# Reading an antibody interface against a RelE/StbE toxin

The target is the mRNA interferase RelE/StbE from Hyphomicrobiales: MKPITYTPSAVRALTKLQKSMRLAIVEKLGRYAETGAGDVRALTGRPGARLRVGDYRIVFIETDDAIQVHAIGHRRDIYD

The starting binder is an antibody Fv: VH: EVQLVESGGGLVQPGGSLRLSCAASGFDLIEYQMHWVRQAPGKGLEWVASIDDLLEQISYADSVKGRFTISADTSKNTAYLQMNSLRAEDTAVYYCARFDNGALDYWGQGTLVTVSS VL: DIQMTQSPSSLSASVGDRVTITCRASQSIASWLAWYQQKPGKAPKLLIYSASTLQSGVPSRFSGSRSGTDFTLTISSLQPEDFATYYCQQSYSTRLTFGQGTKVEIK

Structure prediction before any mutation:
Amino acid sequence: MKPITYTPSAVRALTKLQKSMRLAIVEKLGRYAETGAGDVRALTGRPGARLRVGDYRIVFIETDDAIQVHAIGHRRDIYD
Amino acid sequence: EVQLVESGGGLVQPGGSLRLSCAASGFDLIEYQMHWVRQAPGKGLEWVASIDDLLEQISYADSVKGRFTISADTSKNTAYLQMNSLRAEDTAVYYCARFDNGALDYWGQGTLVTVSS
Amino acid sequence: DIQMTQSPSSLSASVGDRVTITCRASQSIASWLAWYQQKPGKAPKLLIYSASTLQSGVPSRFSGSRSGTDFTLTISSLQPEDFATYYCQQSYSTRLTFGQGTKVEIK
């Protein structure tokens, strides 16, 4: 399974979420890292992708070494 | 500045218990994984356990699994290692360390645990 | 667990020498490799993370490189303060593992 890392801003976003949503996001990222499964779309006009979990979007860059989570936010606050 | 201070080491008989504390300052413990690493006298480094309290993820070395429990109290900015069923081979200096960028960037000065009859 | 085989176990060198220490992983760990320096009675100190990135405050004579599963720590010109034990460590797995260490001694 490819390691998952979080930027400081992503960590701060996680601390502000309700526990149930935070754990759901962690589970879906883990599933994606393990199997490639999940609602993942490439970002338009910029590097990276986003994973959808409910009303939240997880913006990440995937390299050969890691899945680097850069942002987590409500879909109205994150442009896909 | 970032500081980590371990405490709770000492002399204990085989089968005994100790609880180690790792008091963190200069950063919020919930934002980082915390690790325990031990070093037996004259020996190399051995990873023991890790906790990511935010993500509720915990891992143990096989040599301590079932005997040791890592935990964190974010209101006290402190990590703990509860060590039960101690054995002579657990004798070591125990370090706590902060994990960032795939590495242990800050370490405490260690606390000695001696398990002897 | 991922085994980290470090070599040599010890070496003797003079001030000014170029020193190389090698660490081999038992499987691919990508670039998830760190190097530490430890002096007697002290905690380890991070030198390099991500195989080749120098930690802040570490002198530029230290460098790291990767070739597949082989990782190298190089000290380009050994200084008196560099006599210590060096460890590699992988973080590809959540279960971290260290190499056995390399003691660098005064010749």

Heavy-chain residues carry the prefix H:, light-chain residues L:, and target residues none. Numbering runs sequentially along each chain. All structures and binding outcomes here are model predictions, and experiments might tell a different story.

The site spans helices, strands and loops. In CDR-H2, H:Leu54 lies against helical Leu14, Thr15 and Arg22, with a backbone hydrogen bond to Arg22. H:Leu55 meets Tyr6 and Val26, while H:Glu56 touches Leu23 and forms a salt bridge with Lys19. In CDR-H1, H:Glu31 rests on Val11.

In CDR-L1, L:Ala30 touches Asp65, and L:Trp32 covers Pro3, Thr5 and Ala66 while hydrogen-bonding to the Asp65 backbone. L:Tyr92, in CDR-L3, also contacts Pro3.

Each step edits the best design so far, called the reference, and is compared with it.

## Step 1

What does H:p.Leu54Phe do in CDR-H2?

Result: It ranks lower. Leucine fits against Leu14, Thr15 and Arg22, but the phenylalanine variant cannot be placed reliably. A rigid ring may suit this helical surface less well.

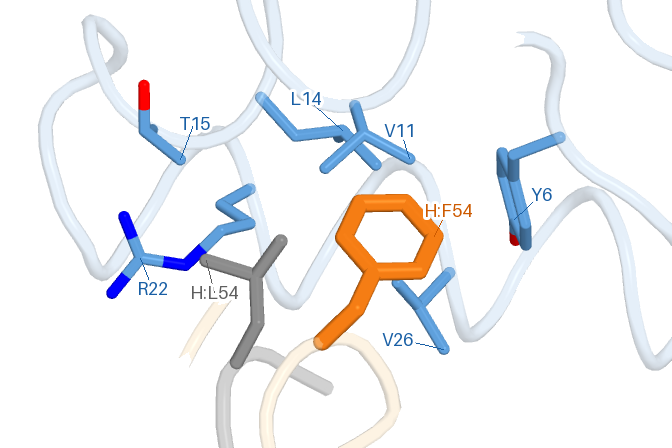
H:p.Leu54Phe overlaid on the reference pose near Leu14, Thr15 and Arg22, with the old side chain gray, the new one orange and target residues blue. These views use one predicted model apiece and draw its polar contacts as dashes; a bond that most other predictions lack is treated as absent in the text.

## Step 2

How does H:p.Leu54Asp + H:p.Leu55Asn + L:p.Ser31Val + L:p.Tyr92Gln fare?

Result: The combination ranks lower, and its pose is uncertain. Polar groups replace both leucines and the ring on Pro3, while valine replaces a serine that grazes Asp65. Lost nonpolar packing is a plausible cause, though no single edit can be blamed.

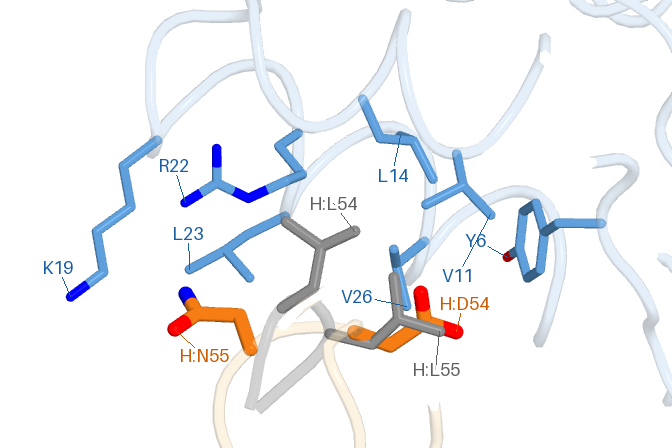
H:p.Leu54Asp + H:p.Leu55Asn overlaid on the reference pose near Tyr6, Leu14, Arg22 and Val26.

## Step 3

What follows from H:p.Leu54Pro?

Result: This design ranks lower, with no dependable pose. Proline shortens the side chain and constrains a backbone that hydrogen-bonds to Arg22, and either change could matter.

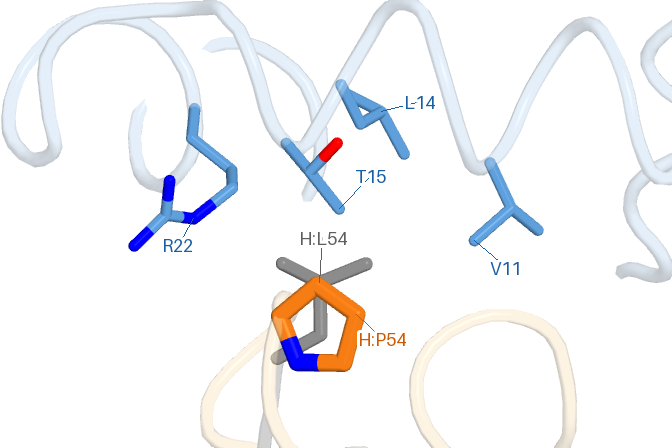
H:p.Leu54Pro beside Val11, Leu14, Thr15 and Arg22.

## Step 4

How does the position take H:p.Leu54His?

Result: Histidine ranks lower. The model settles on no clear arrangement, so we can only infer that a polar ring poorly replaces leucine's packing along the helices.

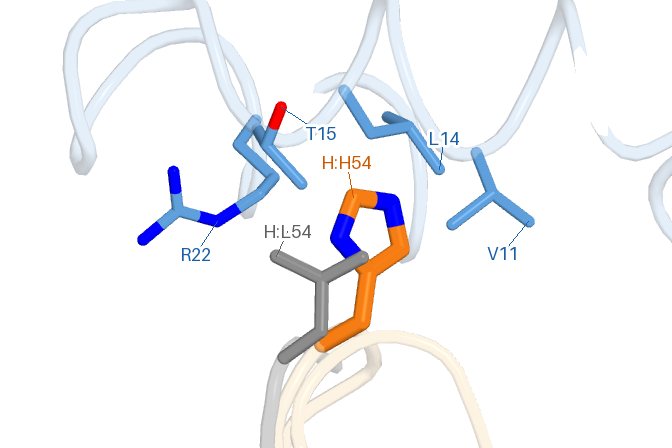
H:p.Leu54His overlaid on the reference pose near Leu14, Thr15 and Arg22.

## Step 5

What happens with H:p.Asp52Trp, also in CDR-H2?

Result: It ranks far higher and becomes the reference. Aspartate has no lasting target contact, whereas tryptophan reaches Tyr6 and Val11. Its broad ring probably covers nonpolar surface that a short, charged side chain leaves unused. H:Leu55 also gains contact with Arg22.

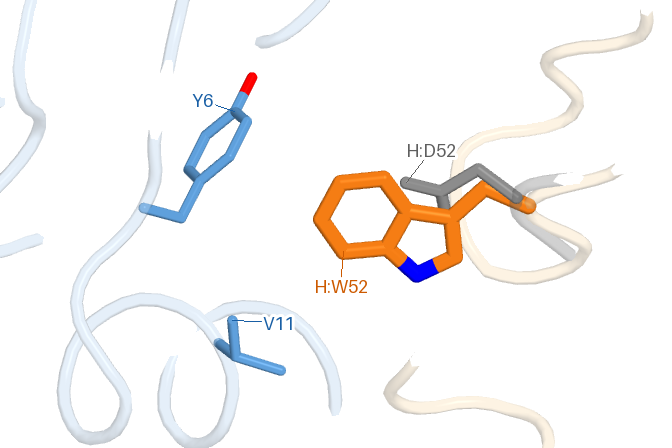
H:p.Asp52Trp beside Tyr6 and Val11.

## Step 6

Where does H:p.Glu31Tyr + H:p.Glu56Asp + L:p.Ala30Leu + L:p.Thr94Pro land?

Result: The set ranks higher, and all four edits carry forward. H:Tyr31 extends the contact from Val11 to Arg12 and Thr15. H:Asp56 keeps the Lys19 salt bridge and the Leu23 contact, L:Leu30 stays on Asp65, and L:94 has no steady contact before or after. Tyrosine's wider coverage may help, but this step cannot apportion credit.

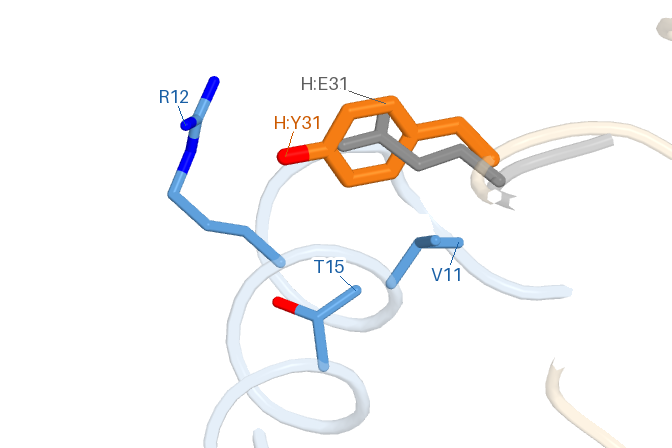
H:p.Glu31Tyr beside Val11, Arg12 and Thr15.

## Step 7

What is the effect of H:p.Leu55Ser?

Result: Serine ranks far lower. Leucine spans Tyr6, Arg22 and Val26, while serine reaches only Val26. Although H:Leu54 picks up Leu14, a small polar group apparently leaves too much of this patch uncovered.

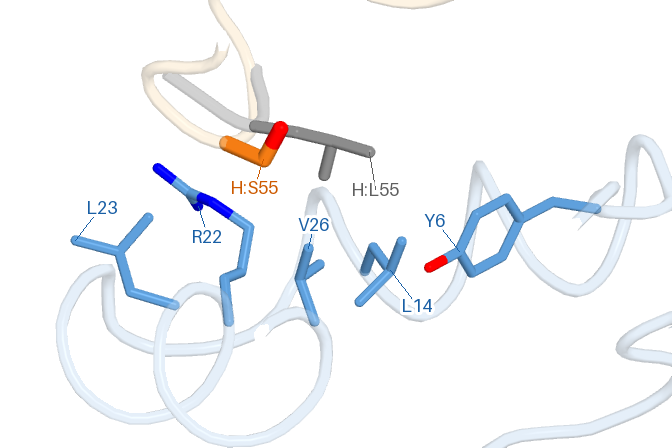
H:p.Leu55Ser among Tyr6, Leu14, Arg22, Leu23 and Val26.

## Step 8

With H:Trp52 now nearby, how does H:p.Leu54Phe perform?

Result: It ranks far lower. Leucine's hold on Thr15 and Arg22 gives way to an unresolved pose, suggesting that the revised surroundings do not accommodate the ring either.

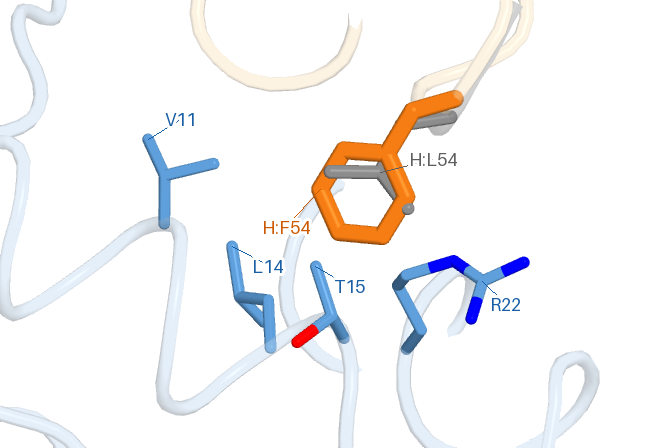
H:p.Leu54Phe beside Val11, Leu14, Thr15 and Arg22.

## Step 9

What does L:p.Tyr92Thr change in CDR-L3?

Result: The variant ranks lower. Tyrosine lies against Pro3 and, in this reference, hydrogen-bonds to the Met1 backbone. Threonine loses that bond and only brushes Pro3. Aromatic rings pair well with proline, and threonine is probably too short to substitute.

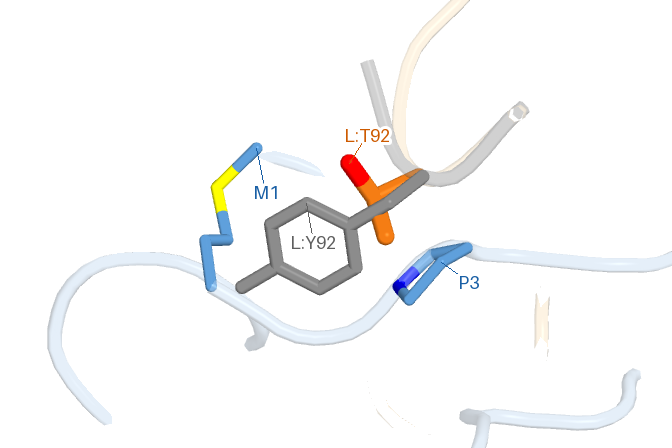
L:p.Tyr92Thr beside Met1 and Pro3.

## Step 10

How does an isomer compare, in H:p.Leu54Ile?

Result: Isoleucine ranks far lower. It retains the Thr15 and Arg22 contacts and the backbone hydrogen bond, but neighboring H:Leu55 loses Arg22. Branching closer to the backbone may disturb the loop, although the contacts hardly explain so large a drop.

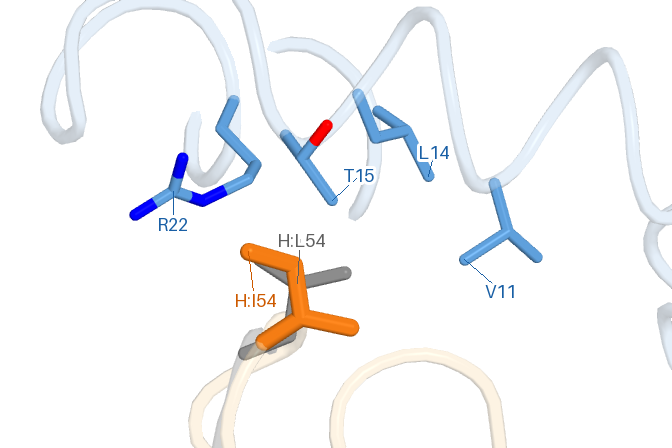
H:p.Leu54Ile beside Val11, Leu14, Thr15 and Arg22.

## Step 11

What comes of H:p.Tyr31Asn + H:p.Leu54Pro + H:p.Leu55Asn + L:p.Tyr92Asp?

Result: Together they rank far lower, and the binder's placement is uncertain. Side chains covering Val11, Thr15, Tyr6 and Pro3 all shrink, and most become more polar. Packing probably suffers, but the individual effects cannot be separated.

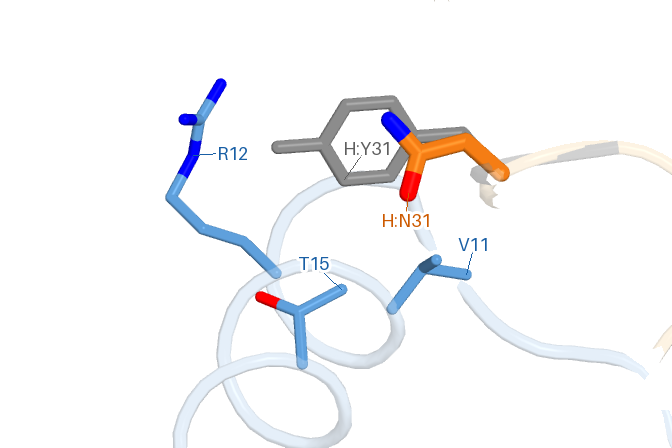
H:p.Tyr31Asn overlaid on the reference pose near Val11, Arg12 and Thr15.

## Step 12

How does H:p.Tyr32Phe + H:p.Asn101Lys + L:p.Leu30Met compare?

Result: This trio ranks higher and forms the new reference. Neither H:32 in CDR-H1 nor H:101 in CDR-H3 contacts the target steadily, before or after. L:Met30 reaches Asp64 as well as Asp65, and L:Ser31 gains a backbone hydrogen bond to Asp65. Meanwhile, H:Tyr31 loses Thr15 and L:Tyr92 loses its Met1 bond. Flexible methionine may follow the target loop better, though its contribution is not isolated.

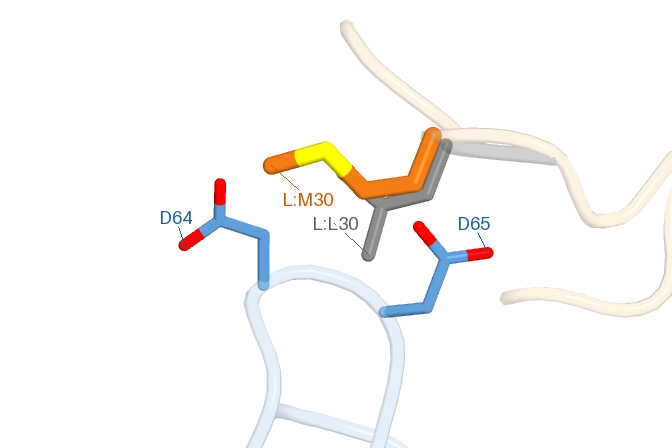
L:p.Leu30Met beside Asp64 and Asp65.

## Step 13

On this background, what does H:p.Leu54Phe give?

Result: It ranks far lower. This time the ring has a defined position, adding Val11 and Leu14 while keeping Thr15, Arg22 and the backbone hydrogen bond. The contacts do not explain the loss, and touching more surface need not mean a better fit.

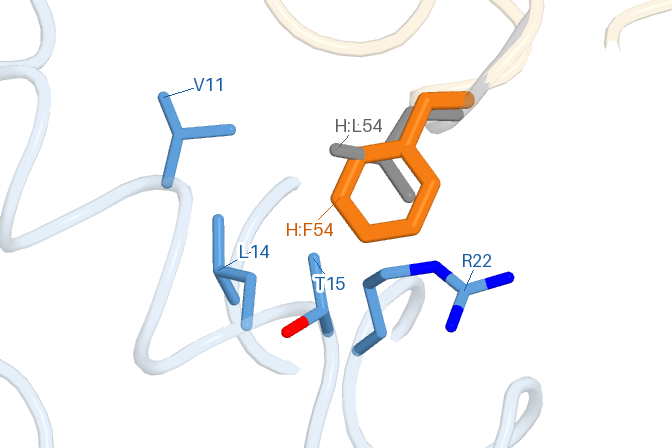
H:p.Leu54Phe beside Val11, Leu14, Thr15 and Arg22.

## Step 14

What happens when H:p.Tyr31Glu restores the starting residue?

Result: Glutamate ranks lower. Both side chains touch Val11, and H:Leu54 gains Leu14, so the contact pattern gives little explanation. This single edit does support tyrosine here, perhaps because a ring suits nonpolar valine better than a charged group does.

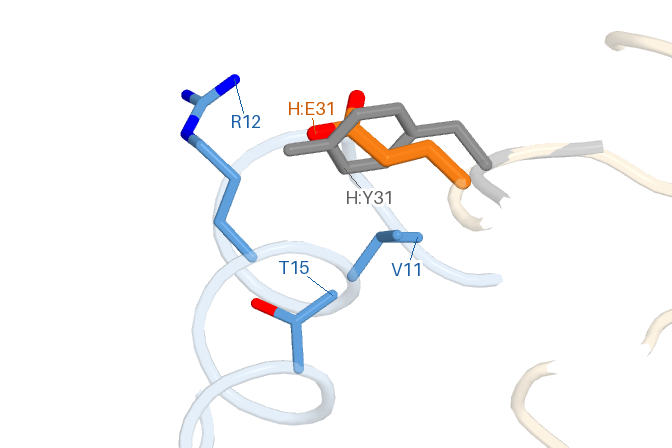
H:p.Tyr31Glu beside Val11, Arg12 and Thr15.

## Step 15

How does H:p.Ile30Leu + H:p.Leu55Arg + L:p.Met30Phe + L:p.Tyr92Asn do?

Result: The group ranks far lower, without a trustworthy pose. Arginine brings positive charge to a position facing Tyr6, Val26 and the like-charged Arg22. That is one possible cause, but the edits also alter the residues on Asp64, Asp65 and Pro3, and an isoleucine that skims Thr15.

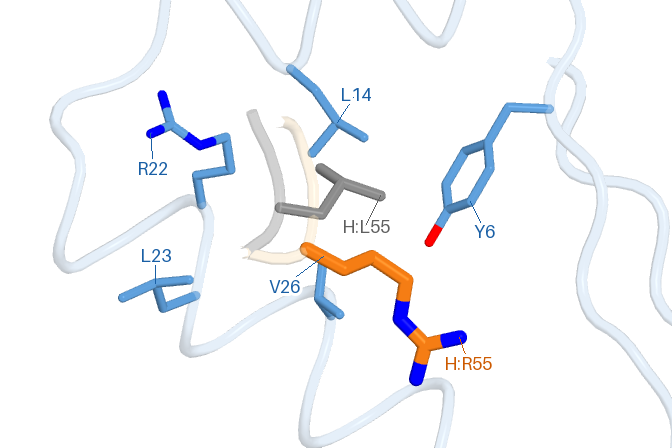
H:p.Leu55Arg near Tyr6, Arg22, Leu23 and Val26.

## Step 16

What does an amide do, in H:p.Leu54Gln?

Result: Glutamine ranks far lower. It keeps Thr15 and the backbone hydrogen bond, and exchanges packing against Arg22 for another hydrogen bond to it. That polar contact seems a poor trade for leucine's nonpolar fit.

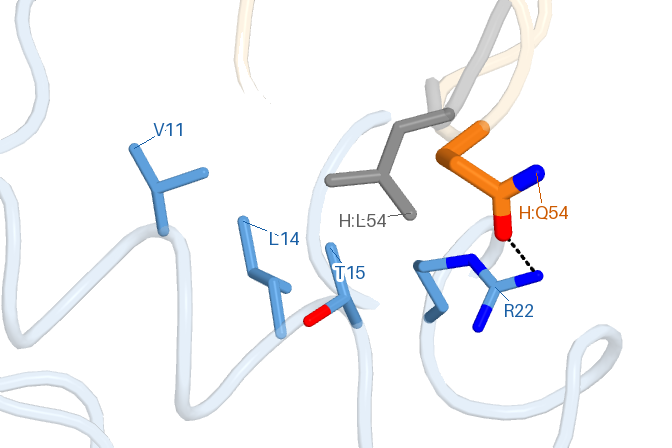
H:p.Leu54Gln beside Val11, Leu14, Thr15 and Arg22.

## Step 17

What is the outcome of H:p.Tyr31Ile + H:p.Leu55Met + L:p.Trp32Phe + L:p.Tyr92Met?

Result: This variant ranks far lower, and no reliable pose emerges. All the replacements are hydrophobic, but they change the shapes facing Val11, Tyr6 and Pro3. Phenylalanine also lacks the ring NH that tryptophan can offer the Asp65 backbone. Hydrophobicity alone seems insufficient, though the responsible edit is unknown.

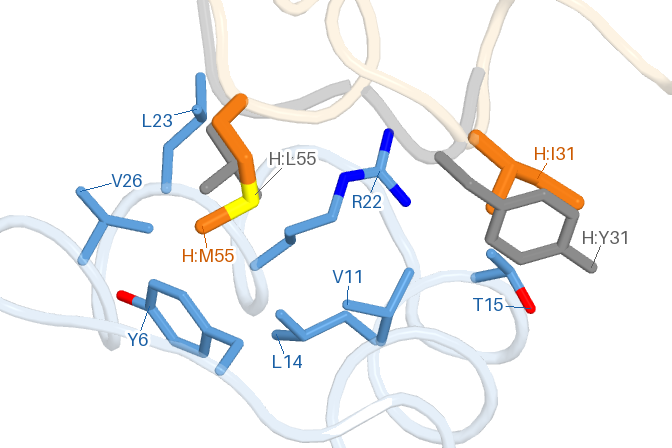
H:p.Leu55Met + H:p.Tyr31Ile near Tyr6, Val11, Arg22 and Val26.

## Step 18

Where does H:p.Ile30Phe + H:p.Leu54Gln + L:p.Ser31Pro + L:p.Tyr92Trp fall?

Result: It ranks far lower, with its placement in doubt. H:Gln54 is already unfavorable alone. Proline may also disrupt the backbone hydrogen bond from L:31 to Asp65, and the effects of the bulkier residues beside Thr15 and Pro3 remain unknown.

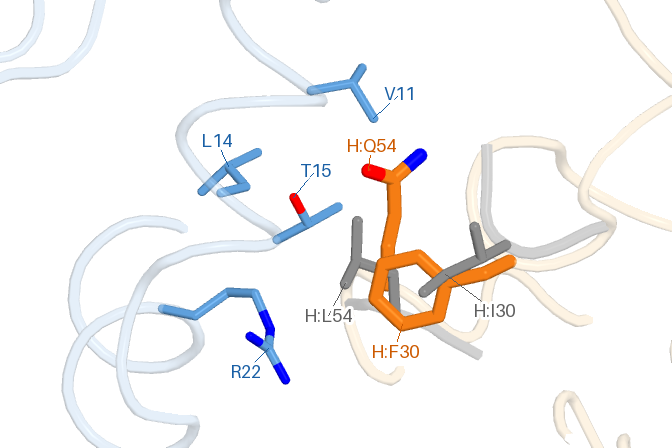
H:p.Leu54Gln + H:p.Ile30Phe overlaid on the reference pose near Val11, Thr15 and Arg22.

## The resulting design

The best design is the reference from step 12, which combines the edits of steps 5, 6 and 12. It ranks far higher than the start, and its interface is predicted with confidence.

Its sequences are: VH: EVQLVESGGGLVQPGGSLRLSCAASGFDLIYFQMHWVRQAPGKGLEWVASIWDLLDQISYADSVKGRFTISADTSKNTAYLQMNSLRAEDTAVYYCARFDKGALDYWGQGTLVTVSS VL: DIQMTQSPSSLSASVGDRVTITCRASQSIMSWLAWYQQKPGKAPKLLIYSASTLQSGVPSRFSGSRSGTDFTLTISSLQPEDFATYYCQQSYSPRLTFGQGTKVEIK

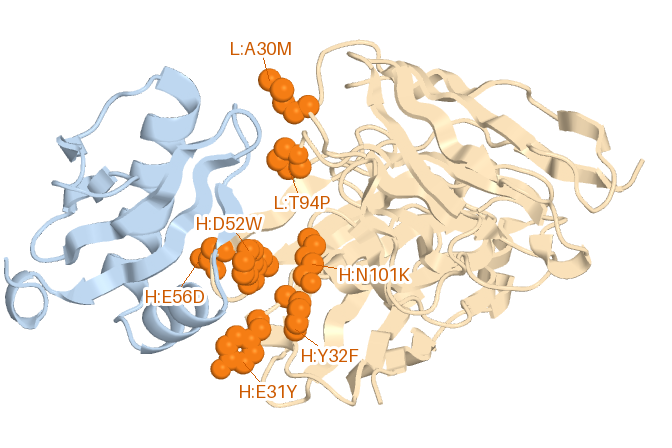
The whole final complex, with the target pale blue, the binder pale orange and side chains that differ from the start as orange spheres.

## What this target wants

The predictions favor a closely fitted nonpolar CDR-H2. Tryptophan at H:52, covering Tyr6 and Val11, gives the clearest gain. H:54 wants leucine against Thr15 and Arg22, since even isoleucine ranks far lower. H:55 favors leucine across Tyr6, Arg22 and Val26, and H:31 prefers tyrosine to glutamate beside Val11. H:Asp56 touches Leu23, but its Lys19 salt bridge is absent from the final model.

On the light chain, the predictions favor tyrosine at L:92 against Pro3. The best design also has L:Trp32 on Pro3 and Thr5, L:Met30 along Asp64 and Asp65, and hydrogen bonds from L:Ser31 and L:Trp32 to Asp65, although these positions are tested only in combinations.

For predicted binding, avoid rings, proline, polar groups or beta-branching at H:54, and small polar residues at H:55 or L:92. An added contact or hydrogen bond does not by itself make a better design.